# Design review: an antibody Fv against HlyU

The target was the transcriptional activator HlyU from Alphaproteobacteria.

Target sequence: MAILHVTFKDYKFKNMNVRDLIPASGRAADLLRSLSHPQRLLVLCALGDEERSVAELRELLDIDQVPMSQQLMRLRADGLVEARREGTTVYYRITRPEVLTVIEALHSAFCPS

Starting Fv, with each chain numbered sequentially: VH: QVQLLESGAVLARPGTSVKISCKASGFTITDYFMHWVKQRPGQGLEWIGGNDPKEGEPMYDPKFQGRVTITADTSTSTVFMELSSLRSEDTAVYYCARMDEFEFDYWGQGTLVTVSS VL: DIQMTQSPSSLSASVGDRVTITCKASQDISKFLSWYQQKPEKAPKSLIYYADELADGVPSRFSGSGSGTDYTLTISSLQPEDFATYYCLQGLRLPYTFGGGTKVEIK

Co-folded model of the target and the binder:
């Protein structure tokens, strides 16, 4: 079994100045509140840095059309994704890079290799 | 057929609370965010807030934050709005509405709340 | 918050007239705009969604157009049953916001 050695300088908290978070704490908390739903989190993970249709997301996540559209509408209303319509098809993509950073961190924390 | 049936008119005194209901039929209520819209006599429409009946995730216009509570009872397919600390400007018709991807596609008939001393 | 400025606040027109109602958003709303008709003592009724899509059962004399911040509802030939108040709604960002309304009166 390989033992993972993590040096003290690799920890983000050691190098973080807490005073830098004071002006942004409200915005960060709002973001986390938007992510605190399992289906919305899965949708964001399925999008990643790509653009996907509602049909593609439904297939990837096995979610019915109406519930999927409602979760996407909430993400759009919170400003985390943008939509564009092409004919009868609606496509979604993540608009904020901090969302990608958070979902990557969650993946690393909950899905270790 | 989709139908939203609201509870009857309410007469209330200032400083009290009112809780009104919206019973849904013809669709699965847990599939939709359900919303409430205010209209004062002779005035326009104003969004109050909404809720995900499945997860209980309310969202409110800041003007109503702290005084409004939107909840649901999925076993009876009913959505509720409670408004506290009533004032005269809360006299209005309150509509429940279902939101699809783009719009409020179905509306209740409206509930008149009258606040008077 | 996204402000919706609807104009005119009221108008009078004759049967058969072309009627135009506008809504301007304080920022780009990407066609997430819907139009509603409300008759006295009645709940609002959906007319147009996604700026230009006709809701089910709505007569073809109603049409919507626009993009970005500027949106228009048009009634191509006004009928007696079109006497009502019309509202736009932006559905892009919370809080959702309505225009102030346009009362259409028949001369």
């Amino acid at each position: 079994m390989a033992i993972l050695h993590v040096t003290f300088k690799d920890y983000k908290f050691k190098n973080m100045n807490v005073r830098d978070l004071i002006p942004a704490s409200g915005r960060a908390a709002d973001l986390l509140r938007s992510l605190s739903h399992p289906q919305r989190l899965l949708v964001l993970c399925a999008l990643g840095d790509e653009e996907r249709s509602v049909a593609e997301l439904r297939e990837l996540l096995d979610i019915d059309q109406v519930p999927m559209s409602q979760q996407l509408m909430r993400l759009r209303a919170d400003g985390l994704v943008e939509a564009r319509r092409e004919g009868t098809t609606v496509y979604y993509r993540i608009t904020r890079p901090e969302v990608l950073t958070v979902i990557e961190a969650l993946h690393s924390a909950f899905c270790p290799s | 057929q989709v139908q939203l049936l609201e509870s009857g008119a309410v007469l209330a005194r200032p400083g009290t609370s009112v809780k009104i209901s919206c019973k849904a039929s013809g669709f699965t209520i847990t599939d939709y965010f359900m919303h409430w819209v205010k209209q004062r006599p002779g005035q326009g429409l104003e969004w109050i807030g909404g809720n995900d009946p499945k997860e209980g995730e309310p969202m409110y216009d800041p003007k109503f934050q702290g005084r409004v509570t939107i909840t649901a009872d999925t076993s009876t397919s009913t959505v509720f709005m409670e408004l506290s600390s009533l004032r005269s400007e809360d006299t209005a018709v309150y509509y429940c509405a279902r939101m699809d991807e783009f719009e409020f596609d179905y509306w209740g008939q409206g509930t008149l709340v009258t606040v008077s001393s | 918050d996204i402000q919706m400025t609807q104009s005119p606040s009221s108008l009078s027109a004759s049967v058969g007239d072309r009627v135009t109602i506008t809504c301007k958003a304080s920022q780009d709303i990407s066609k997430f705009l819907s139009w509603y008709q409300q008759k006295p003592e009645k709940a609002p009724k959906s007319l147009i969604y996604y700026a230009d899509e006709l809701a089910d059962g709505v007569p073809s004399r109603f049409s919507g157009s626009g993009s970005g911040t500027d949106y228009t509802l048009t009634i191509s030939s006004l009928q007696p049953e079109d006497f009502a108040t019309y509202y736009c709604l932006q559905g892009l960002r919370l809080p959702y916001t309505f225009g102030g309304g346009t009362k259409v009166e028949i001369k």

All structures and binding changes here were predicted by computer, not measured in the lab.

## 1. Light-chain Y50R and L94H

By the model's reckoning, the candidate with light-chain Y50R and L94H was a weaker binder than the starting design. It put a positive charge in CDR-L2 and a polar ring in CDR-L3. Neither design had a reliable placement on the target, so contacts could not explain the difference. The starting design remained the reference.

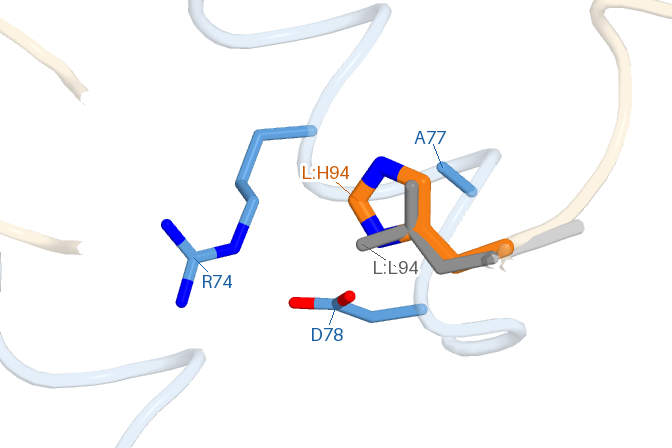
Light-chain L94H is shown with target Arg74, Ala77 and Asp78, with the old side chain gray, the new one orange and target residues blue. Throughout, dashed lines are the polar contacts of just the one model drawn; the description keeps to bonds found in a majority of the models.

## 2. Light-chain R93L and Y96F

Together, light-chain R93L and Y96F produced tighter predicted binding. The Fv now took up a defined position, with both new CDR-L3 side chains against Ala77 in a target helix. Removing a charge and a hydroxyl plausibly suited that small nonpolar residue, and losing an arginine may have eased repulsion from target Arg76. Neither substitution could be credited alone, and both entered the reference.

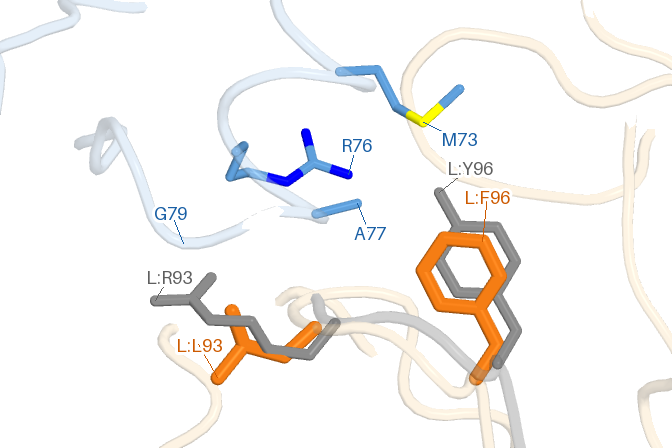
Light-chain R93L and Y96F are shown with target Met73, Arg76, Ala77 and Gly79.

## 3. Heavy-chain F33W and light-chain L93V

Heavy-chain F33W with light-chain L93V greatly weakened predicted binding, leaving no dependable docking arrangement. In CDR-H1, Phe33 had lain against target Gln70, Met73 and Arg74, with a backbone hydrogen bond to Gln70. Tryptophan may have been too large there, or the shorter valine may have lost the hold of light-chain Leu93 on target Ala77. Both were discarded.

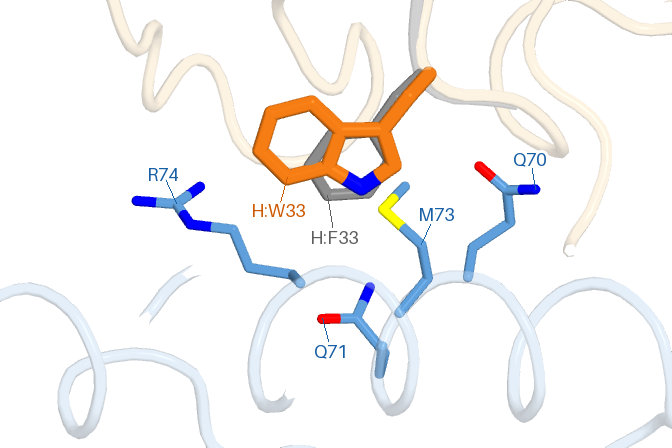
Heavy-chain F33W, laid onto the earlier design's pose, is shown with target Gln70, Gln71, Met73 and Arg74.

## 4. Light-chain Y50L and L94P

Applied to the reference, light-chain Y50L and L94P were predicted to be highly detrimental, and the binder's position became uncertain. Tyr50 had rested against Arg85 on a target strand, where an aromatic face can suit arginine's flat, charged tip. Leu94 had touched target Ala77 and shared a main-chain hydrogen bond with it. Proline restricts the backbone and lacks an amide hydrogen, so either substitution could have been responsible. The reference stood.

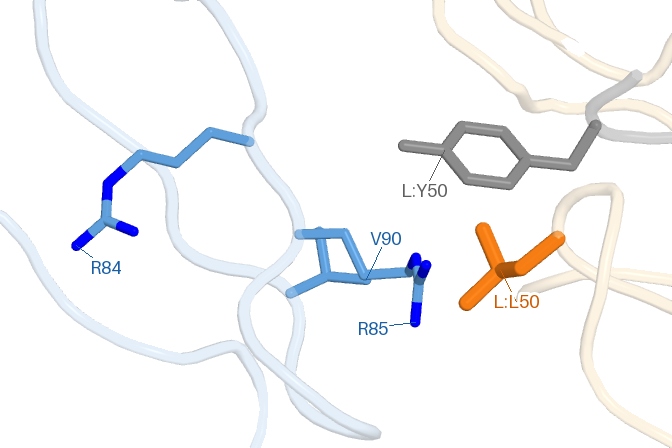
Light-chain Y50L is shown with target Arg84, Arg85 and Val90.

## 5. Light-chain L92I and L94I

With light-chain L92I and L94I made, the Fv was expected to bind about equally well. Ile92 lay against target Arg76 as leucine had, and Ile94 kept both the packing and the main-chain bond with Ala77. Heavy-chain Asp31 also gained contact with target Val66. These CDR-L3 positions apparently tolerated a different shape at the same size and hydrophobicity, but the reference kept its leucines.

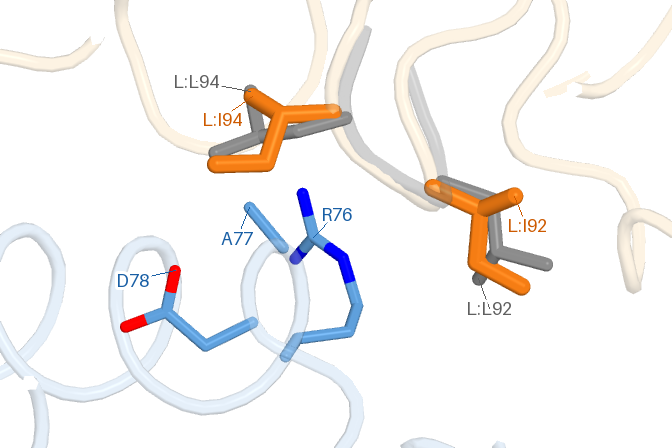
Light-chain L92I and L94I are shown with target Arg76, Ala77 and Asp78.

## 6. Heavy-chain E57Q and light-chain K31D

The model judged the candidate with heavy-chain E57Q and light-chain K31D a stronger binder than the reference. In CDR-H2, Glu57 had formed salt bridges with target Arg40 and Arg74. Glutamine, which both donates and accepts hydrogen bonds, instead bonded to Arg40 and to the side chain and backbone of Ser36, while its own backbone bonded to Arg74.

In CDR-L1, Lys31 had lacked a steady partner, whereas aspartate formed a salt bridge with target Arg85. Light-chain Tyr50 added a backbone bond to Arg85 and contact with Val90, and heavy-chain Glu101 gained a bond to target Ser69. Either substitution could have driven the improvement, and both were carried forward.

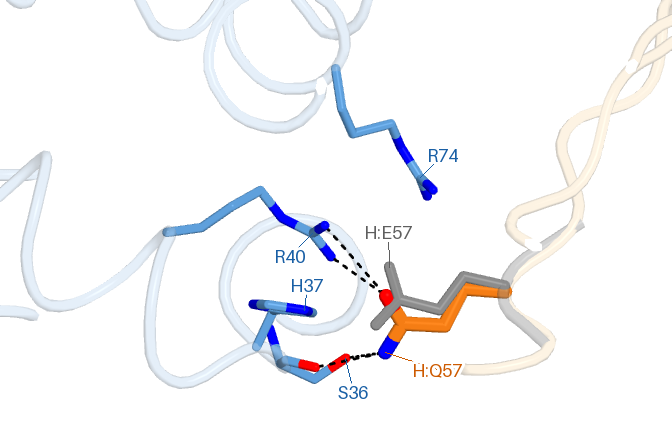
Heavy-chain E57Q is shown with target Ser36, His37, Arg40 and Arg74.

## 7. Light-chain L92K

What light-chain L92K produced was weaker predicted binding. Leucine had packed against target Arg76, but lysine only grazed Arg76 and Ala83, and the Fv shifted. Heavy-chain Tyr32 left target Val66, and Phe33 lost its backbone bond to Gln70. Heavy-chain Glu55 traded target His37 for a salt bridge with Arg40, while heavy-chain Thr30 and Asp31 picked up Gln70 and Val66, respectively. In this background, the new arrangement apparently did not repay the lost contacts, and the reference was retained.

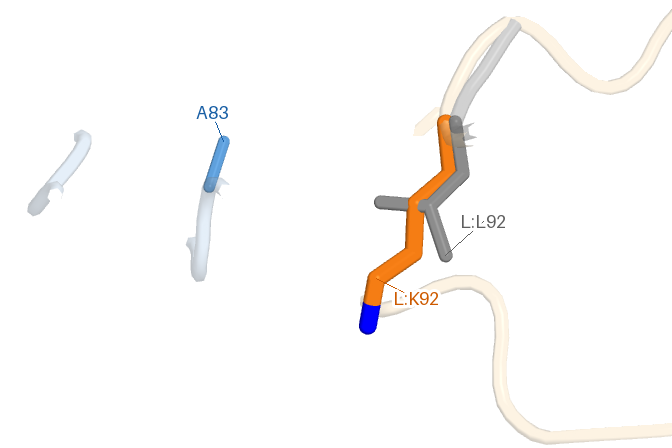
Light-chain L92K is shown with target Ala83, with the old binder laid onto the new pose.

## 8. Heavy-chain D100L and E101Y

Heavy-chain D100L and E101Y sharply weakened binding in the prediction, and no trustworthy complex emerged. In CDR-H3, Asp100 had only brushed target Gln70, but Glu101 had hydrogen-bonded to Ser69 and Tyr92 and, through its backbone, to Arg76. The pair added bulk and removed negative charge opposite an arginine-rich surface, either of which might have mattered. Neither substitution was kept.

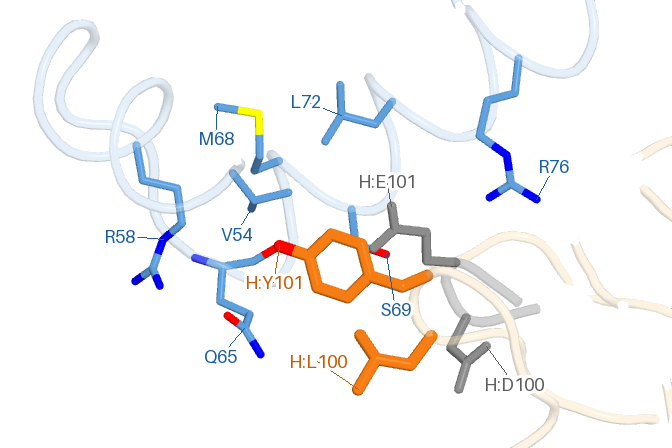
Heavy-chain D100L and E101Y are shown with target residues including Ser69, Leu72 and Arg76.

## 9. Light-chain F32I

Applied alone, light-chain F32I was predicted to be beneficial. Phe32 in CDR-L1 had touched target Arg76 and Ala83, and isoleucine kept only Arg76. However, heavy-chain Phe102 now settled against target Arg76 and Val90. The smaller side chain may have made room for CDR-H3 to fit more closely, so that one residue's lost contact benefited the wider interface. This candidate became the reference.

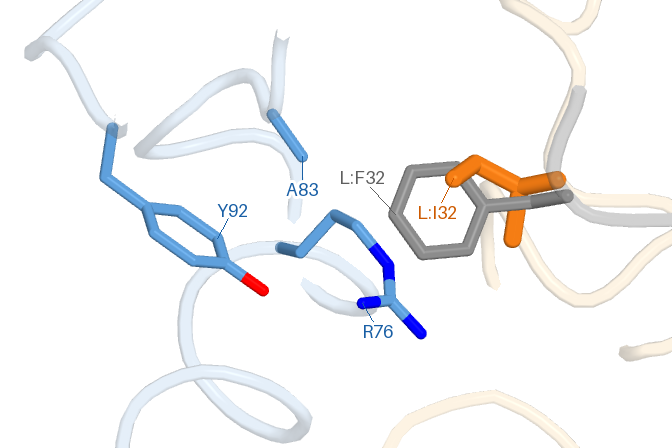
Light-chain F32I is shown with target Arg76, Ala83 and Tyr92.

## 10. Heavy-chain E101T

With heavy-chain E101T in place, the Fv was predicted to bind about as well as before. Threonine gave up glutamate's hydrogen bonds to target Ser69 and Tyr92 but kept the backbone bond to Arg76. Light-chain Tyr50 also lost contact with target Val90. This suggested that the charge and side-chain bonds at heavy-chain position 101 were dispensable, and that its backbone mattered more. Glu101 stayed in the reference.

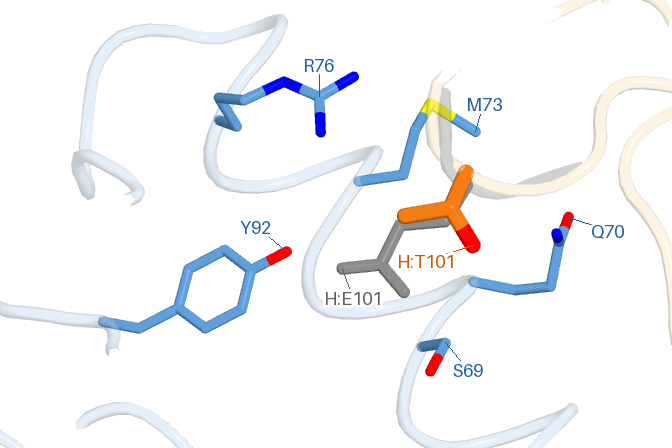
Heavy-chain E101T is shown with target Ser69, Gln70, Met73, Arg76 and Tyr92.

## 11. Heavy-chain E55T and D100Q

By the model's estimate, the candidate with heavy-chain E55T and D100Q was a far weaker binder, with no well-defined position on the target. Glu55 had leaned on His37 in a target loop, and Asp100 had made only marginal contact with Gln70. Such modest contacts did not explain so large a loss, although reduced negative charge or altered loop shape might have. Both were dropped.

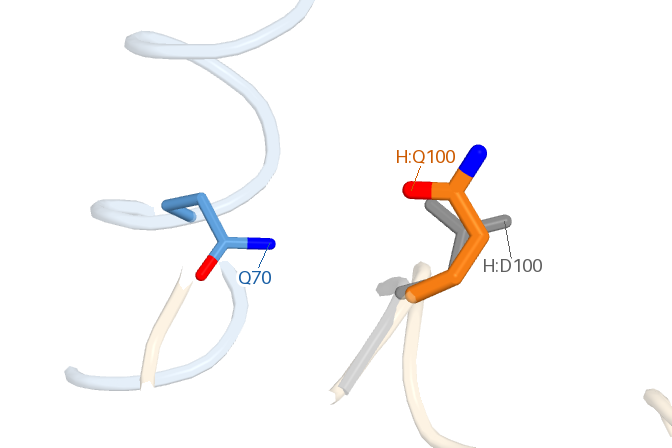
Heavy-chain D100Q, laid onto the earlier design's pose, is shown with target Gln70.

## 12. Light-chain G91R

The result of light-chain G91R was much weaker predicted binding, and the complex could no longer be modelled with confidence. The backbone of Gly91 in CDR-L3 had hydrogen-bonded to target Arg76, an approach probably helped by having no side chain. Arginine likely crowded the site and brought like charges together. The reference kept its glycine.

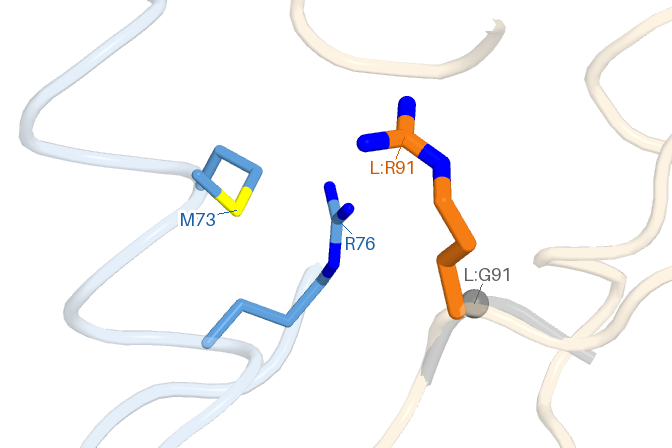
Light-chain G91R is shown with target Met73 and Arg76.

## 13. Heavy-chain M99Q and light-chain L93V

Heavy-chain M99Q with light-chain L93V severely weakened computed binding and left the docking unresolved. Met99 in CDR-H3 had packed against target Met73 and made a backbone bond to Gln70, and a polar amide was plausibly a poor partner for that methionine. Light-chain Leu93 by now only skimmed target Arg76, Ala77 and Gly79. However, L93V had also been in candidate 3, so it remained a suspect. Neither was adopted.

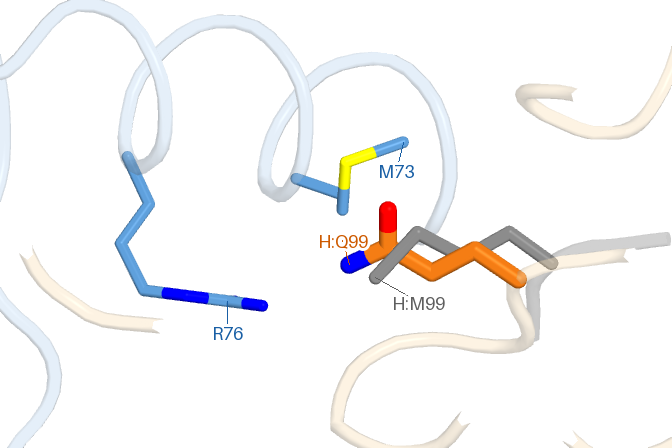
Heavy-chain M99Q is shown with target Met73 and Arg76.

## 14. Heavy-chain D31N and light-chain L92K

Applied together, heavy-chain D31N and light-chain L92K were predicted to be beneficial. Asn31, like the aspartate before it, lightly touched target Val66 and Gln70. Lys92 exchanged leucine's packing on target Arg76 for glancing contact with Arg76 and Ala77. These contacts did not account for the gain. L92K alone had lowered predicted binding in candidate 7, but that was before light-chain F32I, so the credit could not simply go to D31N. Both entered the reference.

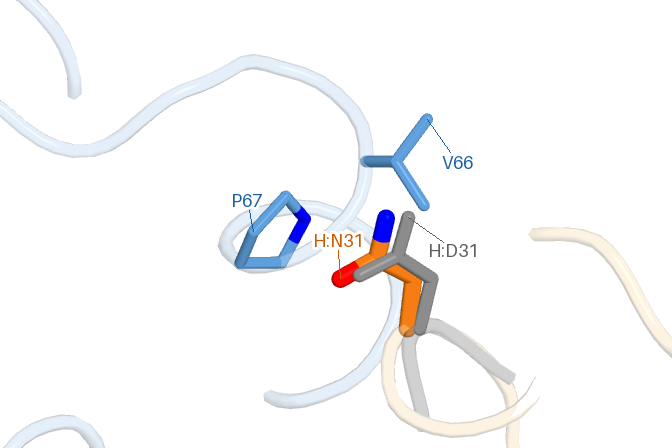
Heavy-chain D31N is shown with target Val66 and Pro67.

## 15. Heavy-chain Q57Y and light-chain Y50E

With heavy-chain Q57Y and light-chain Y50E made, the Fv was expected to bind far worse, and it had no convincing placement. Gln57 had hydrogen-bonded to target Ser36, Arg40 and Arg74, a network that a bulky ring would probably disturb. Tyr50 had covered target Arg85 and Val90, with a backbone bond to Arg85. Glutamate offered a complementary charge but no aromatic surface. Either change could have caused the loss, and the reference stood.

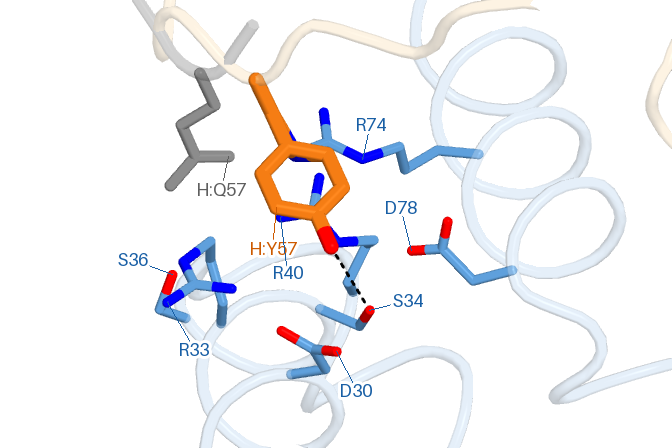
Heavy-chain Q57Y is shown with target residues including Ser36, Arg40 and Arg74.

## 16. Heavy-chain E101R and light-chain L93M

The model made the candidate with heavy-chain E101R and light-chain L93M a much weaker binder, with no reliable bound position. Glu101 had bonded to target Ser69, Tyr92 and Arg76. Since threonine had been tolerated, arginine's bulk or positive charge was a likelier problem than the loss of glutamate. Replacing light-chain Leu93, despite its slight contacts with target Arg76, Ala77 and Gly79, may also have contributed. Both were rejected.

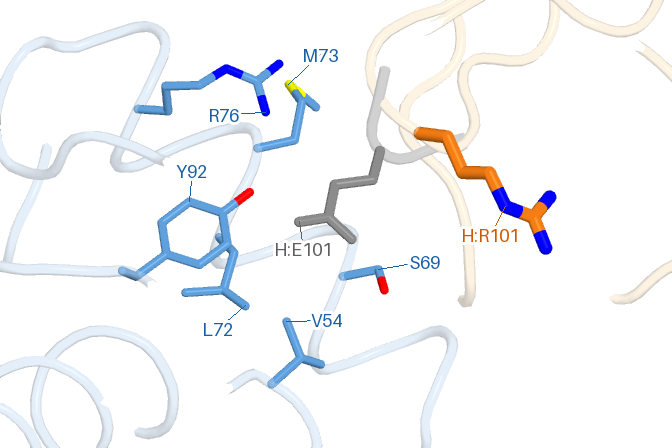
Heavy-chain E101R, laid onto the earlier design's pose, is shown with target Val54, Ser69, Leu72, Met73, Arg76 and Tyr92.

## The final design and what HlyU wants

Candidate 14 was the best overall, with a confidently modelled interface and far better predicted binding than the start. It carried heavy-chain D31N and E57Q and light-chain K31D, F32I, L92K, R93L and Y96F.

Final sequence: VH: QVQLLESGAVLARPGTSVKISCKASGFTITNYFMHWVKQRPGQGLEWIGGNDPKEGQPMYDPKFQGRVTITADTSTSTVFMELSSLRSEDTAVYYCARMDEFEFDYWGQGTLVTVSS VL: DIQMTQSPSSLSASVGDRVTITCKASQDISDILSWYQQKPEKAPKSLIYYADELADGVPSRFSGSGSGTDYTLTISSLQPEDFATYYCLQGKLLPFTFGGGTKVEIK

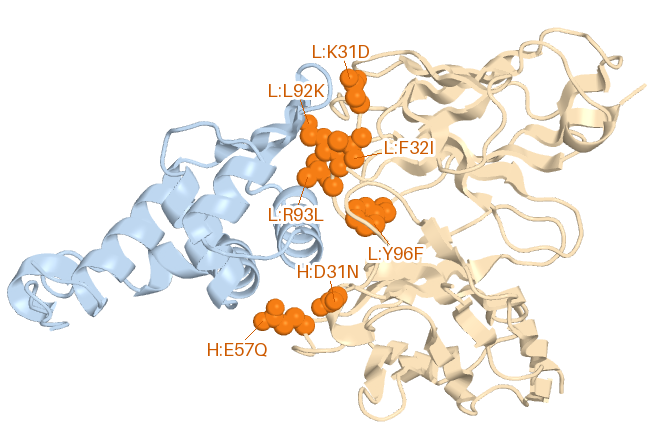
The final complex is shown with the target pale blue, the binder pale orange and the side chains that differ from the start as orange spheres.

The predictions favored hydrophobic cover along the target helix from Val66 to Ala77. Heavy-chain Tyr32, Phe33, Met59 and Met99 covered its Val66, Gln70, Met73 and Arg74, while light-chain Leu94 and Phe96 met Ala77. Target Arg76 was central, taking packing from light-chain Ile32 and heavy-chain Phe102 and backbone bonds from light-chain Gly91 and heavy-chain Glu101.

On the flanks, the favored design placed heavy-chain Gln57 at target Ser36 and Arg40, and aromatic light-chain Tyr50 at Arg85 and Val90. Acidic partners suited Arg85, whose final salt bridges came from light-chain Asp52 and Glu53 rather than Asp31.

The clearest predicted preferences were for isoleucine over phenylalanine at light-chain position 32 and against arginine at light-chain position 91. Paired substitutions argued less firmly against large residues at heavy-chain positions 33, 57 and 101, proline at light-chain position 94, and replacing heavy-chain Met99 or Asp100 or light-chain Tyr50 or Leu93.